An arginine-rich surface poses a mixed chemical problem: each arginine ends in a positive charge that is costly to bury without a partner, yet its flat head and aliphatic stem also offer room for packing. The site considered here, on an ArsR family transcriptional regulator, sets several arginines among exposed hydrophobic residues.

Target sequence: MSASEPLRQETNERGTWDDVRDLPPSAKLVAKVLEYNDTMTQQQLADETLLPSRTVRYALNRLDEENVIDSRFSFSDARKRLYSLDIQS

Starting minibinder, 92 residues: SEKYRSKYALVSQEEDESGEEMVMIFSKDKRFYRELLKALKEAGFDDVFPMQPFSEKYLDPDGFYYSVFVYSDDEKLFEKVKKIAEKVAKNL

The predicted pose of the binder on its target:
Amino acid sequence: MSASEPLRQETNERGTWDDVRDLPPSAKLVAKVLEYNDTMTQQQLADETLLPSRTVRYALNRLDEENVIDSRFSFSDARKRLYSLDIQS
Amino acid sequence: SEKYRSKYALVSQEEDESGEEMVMIFSKDKRFYRELLKALKEAGFDDVFPMQPFSEKYLDPDGFYYSVFVYSDDEKLFEKVKKIAEKVAKNL
Repeated sequence: MSASEPLRQETNERGTWDDVRDLPPSAKLVAKVLEYNDTMTQQQLADETLLPSRTVRYALNRLDEENVIDSRFSFSDARKRLYSLDIQS
Repeated sequence: SEKYRSKYALVSQEEDESGEEMVMIFSKDKRFYRELLKALKEAGFDDVFPMQPFSEKYLDPDGFYYSVFVYSDDEKLFEKVKKIAEKVAKNL
């Protein structure tokens, strides 16, 4: 069995809201904020959710593991990550 | 800020977009990236923020990058992460 996996599994399928249902409240909150907004940075998510930055990172990691978000770098700043919901309806 | 470049990775001490200090690791090598994540976990780092593989057109229009941000209160964060990256590279 492969011992290592990337940050998330090789993505052949997008996650669903059922995959979010059992996640911690912080991850659900981040997911709902992303649903109401197009694209957000980690700082914008922290501002909107009122969660500590580490909690937002943890929530994003959990959502990423479920294949329910998409992320990319800003064209002008590789330290700035942009997140959006990427969920099968 | 401190930087280290090798065959497998660029490791740098940076501030993220909100001004929080972290160590950023970029690599185009999937095997290095996977082993790095494992080694960071084994070393006890608990605030590791990896990113899905991405393409950054203006850096390399045909390339993929794997990226990891590591956060810690440790004053020697950069040196510890650098040592881990060097050890991972040796074991590939």

All structures and binding effects are computed, not measured. Each round mutates the template, the best design so far. Mutated residues always belong to the binder, and the partners they contact to the target.

Round 1 puts threonine in place of both Phe49, which lies against target Arg57, Leu60, Arg81 and Tyr83, and Tyr71, which rests on Arg57. The variant ranks far worse and cannot be placed reliably on the target. Threonine is probably too short to fill the space of these rings, though the two losses cannot be separated.

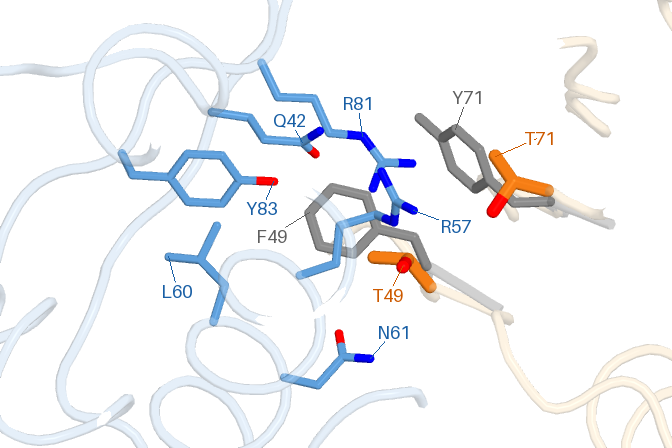
Threonines (orange) in place of Phe49 and Tyr71 (gray), overlaid on the template pose near target Arg57, Leu60, Arg81 and Tyr83 (blue). Throughout, dashed lines are the polar contacts of just the one model drawn; the text follows the consensus of the predictions, so the two can differ.

Round 2 tests methionine in place of Glu20, aspartate in place of Glu35 and glutamine in place of Tyr58. Glu20 forms a salt bridge with target Arg57, Tyr58 touches Phe75, and Glu35 has no stable partner. A much weaker binder is expected. No dependable pose emerges, and the loss of charge opposite Arg57 is one plausible cause.

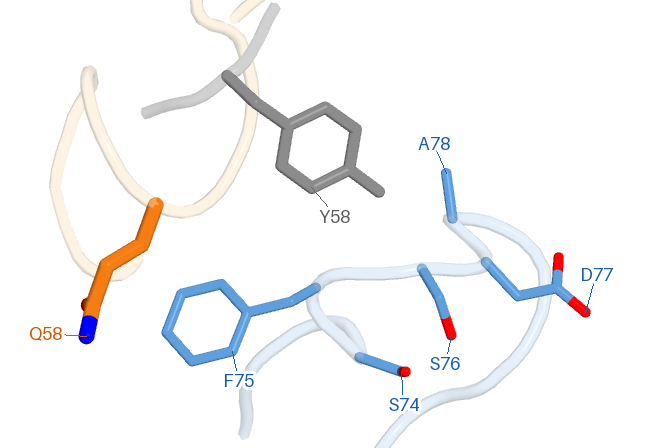
Glutamine in place of Tyr58, overlaid on the template pose beside target Ser74 to Ala78.

Round 3 introduces tryptophan in place of Pro50, glutamate in place of Gln52 and aspartate in place of Ser67. Ser67 and the Pro50 backbone hydrogen-bond to target Arg81, Ser67 also touches Phe73, and Gln52 meets Arg8. The set is predicted to impair binding. Its geometry is uncertain, but a bulky indole or a charge beside Phe73 may fit poorly.

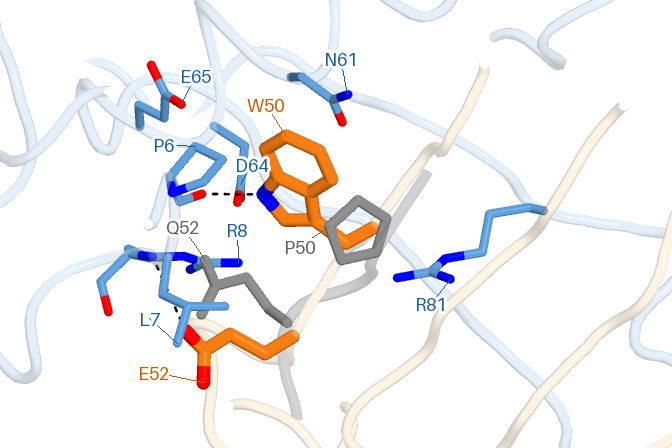
Tryptophan in place of Pro50 and glutamate in place of Gln52, near target Leu7, Arg8, Asn61 and Arg81.

Round 4 has tyrosine in place of Leu37, lysine in place of Phe54 and phenylalanine in place of Tyr58. Of the old residues, only Tyr58 keeps a contact, with target Phe75. This variant ranks better and becomes the template. In a shifted pose, Tyr37 lies against target Leu7, Lys54 forms a salt bridge with Asp86, and Phe58 has no stable partner. Either new contact could contribute by widening the interface.

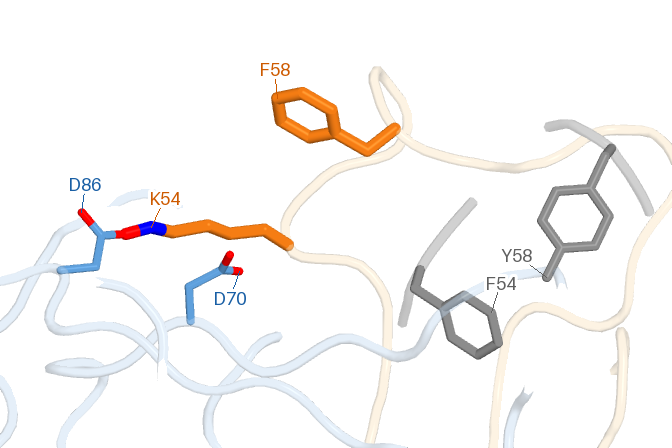
Lysine in place of Phe54 and phenylalanine in place of Tyr58, with the old binder overlaid on the new pose and target Asp70 and Asp86 drawn.

Round 5 puts glutamine in place of Arg34, which touches target Leu7, and arginine in place of Asp60, which has no lasting contact. Predicted binding is essentially unchanged, and the template stays. Neither new residue engages the target, suggesting that the Arg34 contact is dispensable.

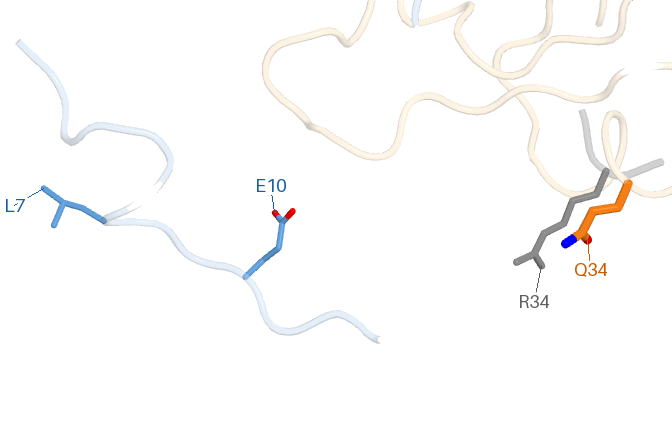
Glutamine in place of Arg34, near target Leu7 and Glu10.

Round 6 combines aspartate in place of Glu15, which grazes target Arg79, with tyrosine in place of Asp47, which forms salt bridges with Arg54 and Arg57. The pair is predicted to diminish binding sharply. There is no reliable pose, plausibly because a neutral ring cannot balance those two arginines.

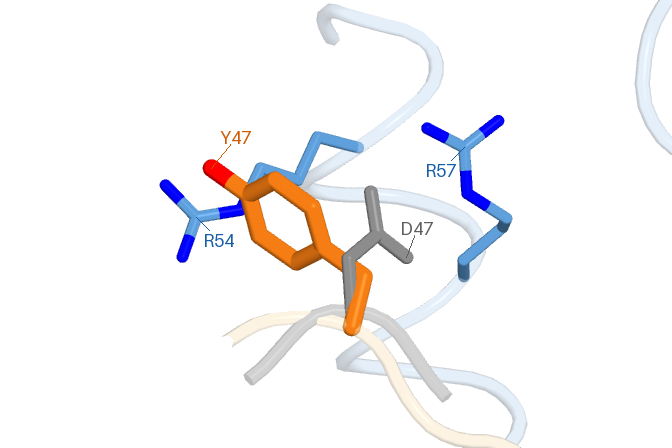
Tyrosine in place of Asp47, overlaid on the template pose by target Arg54 and Arg57.

Round 7 tests aspartate in place of Glu14, arginine in place of Lys30 and valine in place of Pro50. Glu14 rests on target Arg79, Lys30 pairs with Glu10, and Pro50 now touches Leu7. The result ranks worse. The pose moves, giving Asp14 a salt bridge to Arg79 and Val50 a backbone hydrogen bond to Asn61, while Arg30 loses Glu10 and binder Tyr37 leaves Leu7. These losses appear to outweigh the gains.

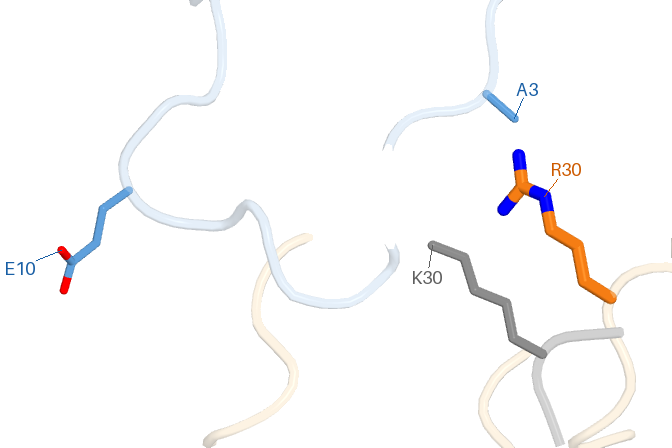
Arginine in place of Lys30, near target Ala3 and Glu10.

Round 8 puts lysine in place of Glu15, at the fringe of target Arg79, and methionine in place of Phe49, now against Leu60, Asn61 and Tyr83. The variant is expected to be a stronger binder and is carried forward. Lys15 still only grazes Arg79, while Met49 covers Arg57 and Leu60 and hydrogen-bonds to Arg81 through its backbone. The pose shifts, and binder Ser67 replaces binder Tyr71 as a hydrogen-bond partner of Arg81. Flexible methionine may let its strand settle better, though neither mutation is tested alone.

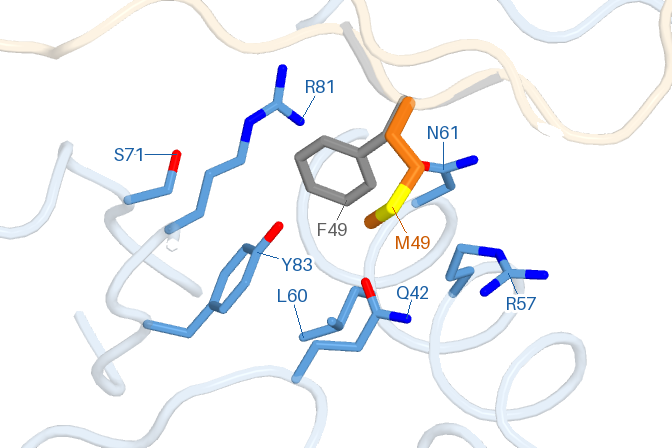
Methionine in place of Phe49, among target Arg57, Leu60, Asn61, Arg81 and Tyr83.

Round 9 makes one mutation, tyrosine in place of Phe58, a loop residue now lying against target Arg72 and Phe73. This return to the starting residue is predicted to boost binding and is kept. Tyr58 itself has no stable partner. Elsewhere, binder Asp16 and Tyr71 gain hydrogen bonds to target Gln42 and Arg81, while binder Asp47 loses its salt bridge to Arg54 and Met49 its backbone bond. These exchanges do not clearly explain the gain.

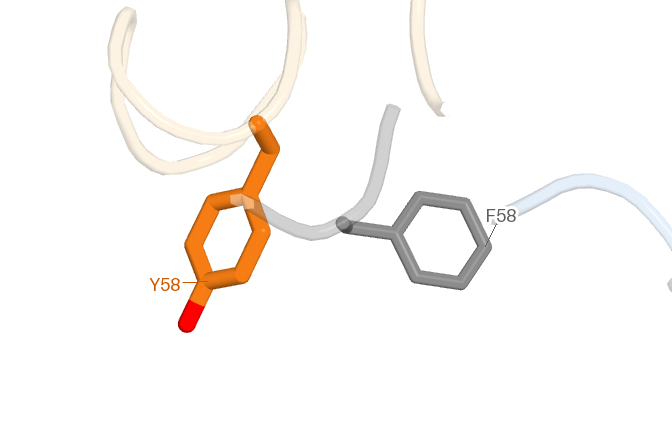
Tyrosine in place of Phe58, with the old binder overlaid on the new pose and no target residue near enough to draw.

Round 10 introduces serine in place of Lys41, phenylalanine in place of Ser67 and leucine in place of Phe69. Lys41 brushes target Ala3 to Glu5, Ser67 brushes Phe73, and Phe69 sits against Phe73 and Arg81. The combination ranks far worse. Ser41 makes no contact, Phe67 reaches Phe73, and Leu69 retains only Arg81, while contacts with target Arg79 and Gln42 are lost elsewhere. Moving the ring along the strand may disturb how the sheet sits.

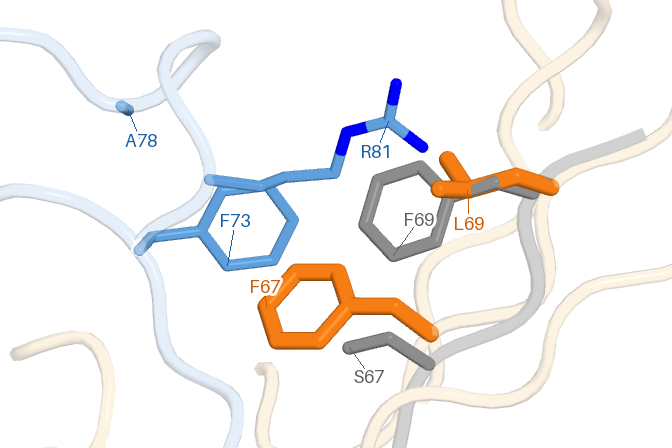
Leucine in place of Phe69 and phenylalanine in place of Ser67, by target Phe73, Ala78 and Arg81.

Round 11 has threonine in place of both Lys41 and Pro50, and lysine in place of Gln52. Pro50 rests on target Leu7, whereas Lys41 and Gln52 only skim the same N-terminal segment. The ranking holds about level, leaving the template as it is. None of the new residues keeps a contact, and binder Lys54 loses target Asp70 and Asp86, so these peripheral interactions seem nonessential.

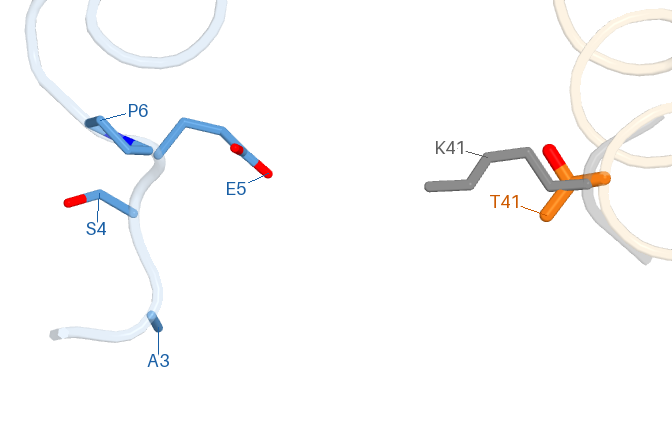
Threonine in place of Lys41, near target Ala3 to Pro6.

Round 12 tests aspartate in place of Glu14, histidine in place of Glu20 and arginine in place of Tyr71. Glu14 touches target Arg79, Glu20 pairs with Arg57, and Tyr71 contacts Arg57 and Arg81. The mutations are predicted to impair binding severely. No trustworthy pose results; removing an acid and adding a cation beside Arg57 probably creates repulsion.

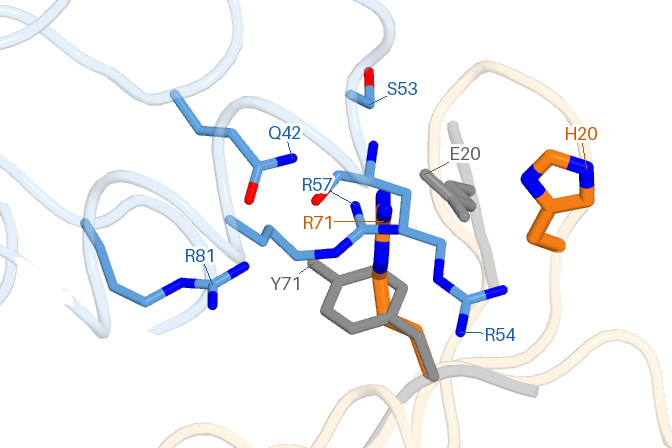
Arginine in place of Tyr71 and histidine in place of Glu20, overlaid on the template pose near target Arg54, Arg57 and Arg81.

Round 13 puts leucine in place of Lys15, which skims target Arg79, and lysine in place of Asp47, which touches Arg54 and pairs with Arg57. This is expected to be a far weaker binder. Its placement is unresolved, and the charge reversal beside two arginines is the likelier cause.

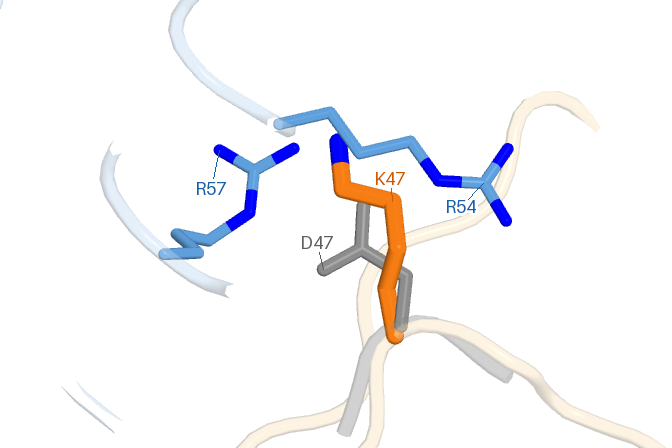
Lysine in place of Asp47, overlaid on the template pose by target Arg54 and Arg57.

Round 14 combines valine in place of Tyr65, which has no stable partner, with aspartate in place of Phe69, which lies against target Phe73 and Arg81. The variant ranks worse. Val65 remains unengaged, and Asp69 forms a salt bridge with Arg81 but gives up Phe73, while binder Asp16 and Tyr71 lose their hydrogen bonds. An ion pair apparently does not make up for aromatic packing here.

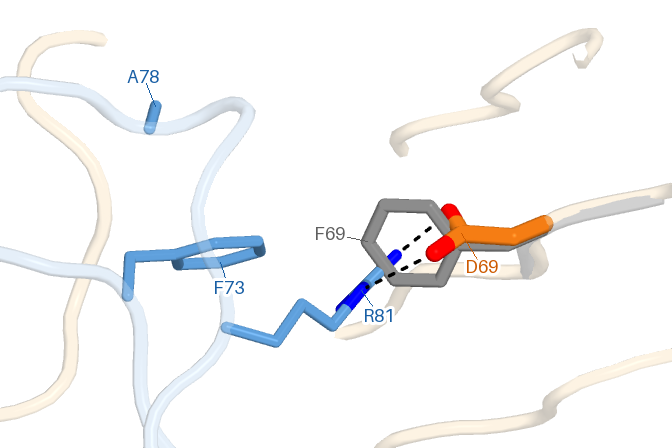
Aspartate in place of Phe69, near target Phe73, Ala78 and Arg81.

Round 15 introduces lysine in place of both Phe26 and Asp47, and glutamate in place of Lys30. Phe26 covers target Phe73 and Ala78, while Asp47 and Lys30 pair with Arg57 and Glu10. The set is predicted to diminish binding greatly, and no convincing pose is found. Two charge reversals and a lost hydrophobic contact could each contribute.

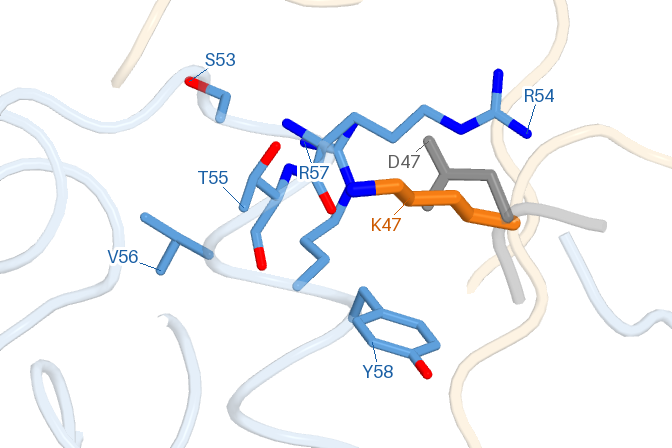
Lysine in place of Asp47, overlaid on the template pose along target Ser53 to Tyr58.

Round 16 has aspartate in place of both Glu20 and Gln52, and lysine in place of Tyr71. Glu20 and Tyr71 meet target Arg57, Tyr71 also hydrogen-bonds to Arg81, and Gln52 grazes Arg8. The design ranks far worse, with no reliable geometry. The shorter acid may fall short of Arg57, and lysine would bring like charge near it.

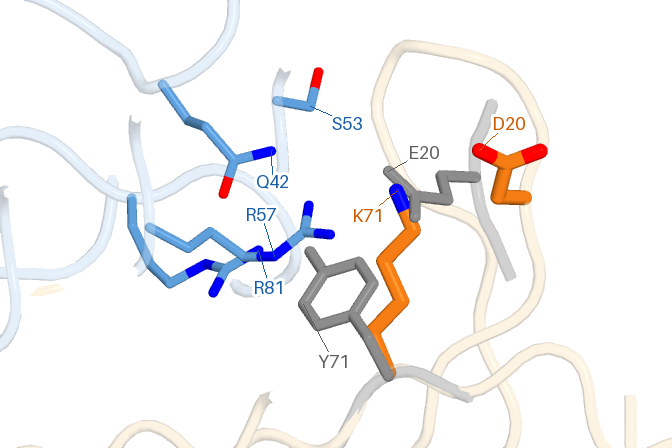
Lysine in place of Tyr71 and aspartate in place of Glu20, overlaid on the template pose near target Gln42, Arg57 and Arg81.

Round 17 tests aspartate in place of Lys15, at the edge of target Arg79, and tyrosine in place of Lys54, which touches Asp70 and pairs with Asp86. Much weaker binding is predicted, and the pose is undetermined. The old contacts explain this poorly, since round 11 loses the same Lys54 interactions at no evident cost.

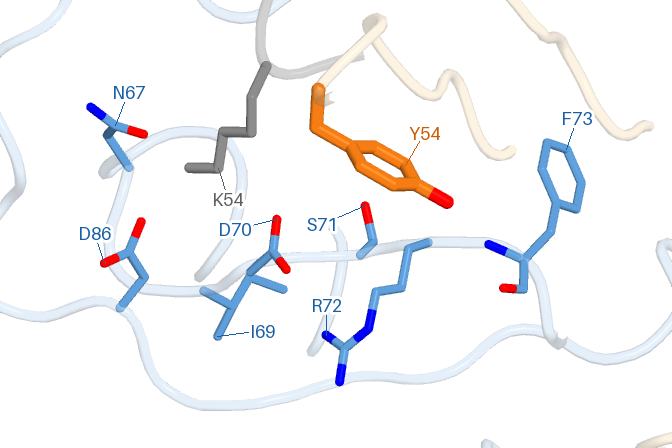
Tyrosine in place of Lys54, overlaid on the template pose near target Asp70, Arg72 and Asp86.

Round 18 puts arginine in place of Glu17, glutamine in place of Asp46 and phenylalanine in place of Tyr71. Glu17 hydrogen-bonds to target Thr41, Asp46 pairs with Arg54, and Tyr71 hydrogen-bonds to Arg81. The variant ranks far worse and has no dependable placement. Losing two acids and a hydroxyl probably weakens the match to this basic surface.

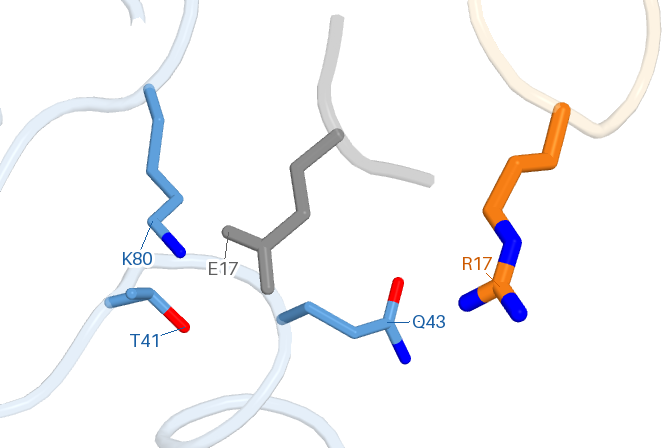
Arginine in place of Glu17, overlaid on the template pose by target Thr41, Gln43 and Lys80.

The best design is that of round 9, which ranks far better than the start and has a confidently modelled interface. It carries lysine in place of Glu15, tyrosine in place of Leu37, methionine in place of Phe49 and lysine in place of Phe54.

Its sequence: SEKYRSKYALVSQEKDESGEEMVMIFSKDKRFYRELYKALKEAGFDDVMPMQPKSEKYLDPDGFYYSVFVYSDDEKLFEKVKKIAEKVAKNL

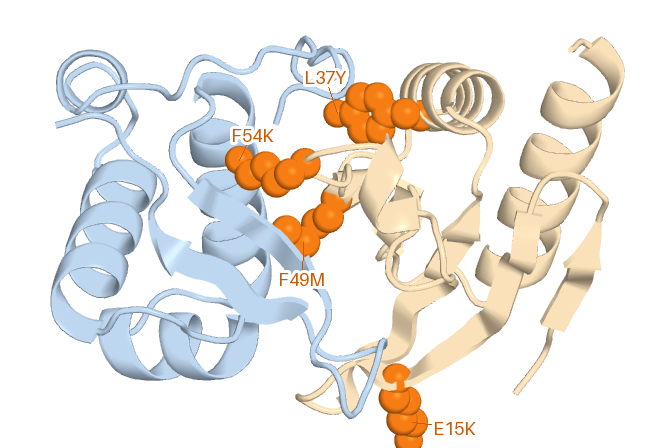
The whole final complex, with the target pale blue, the binder pale orange and side chains that differ from the start as orange spheres.

The predictions favor a binder that sets acids against the target's helical arginines and a hydrophobic sheet against the neighbouring surface. Binder Glu20, Asp46 and Asp47 supply the carboxylates for target Arg54 and Arg57, while binder Asp16 and Glu17 hydrogen-bond to target Gln42 and Thr41. On the binder's sheet, the favored side chains are aromatic at 26 and 69 around target Phe73, methionine at 49 over target Arg57 and Leu60, and tyrosine at 71, which offers both a ring and a hydroxyl. Binder Met22, Met24 and Met51 add packing but are never varied.

At the rim, the best-ranked binder has Tyr37 on target Leu7 and lysines at 30 and 54 opposite target Glu10 and Asp86. Its tyrosine at 58 is preferred to phenylalanine, the only preference isolated by a single mutation; the others are inferred from combinations. The predictions disfavor removing or reversing the binder's acids near target Arg57, putting a cation at binder position 71, and trading the large packing residues for small or charged ones, even where a new salt bridge forms.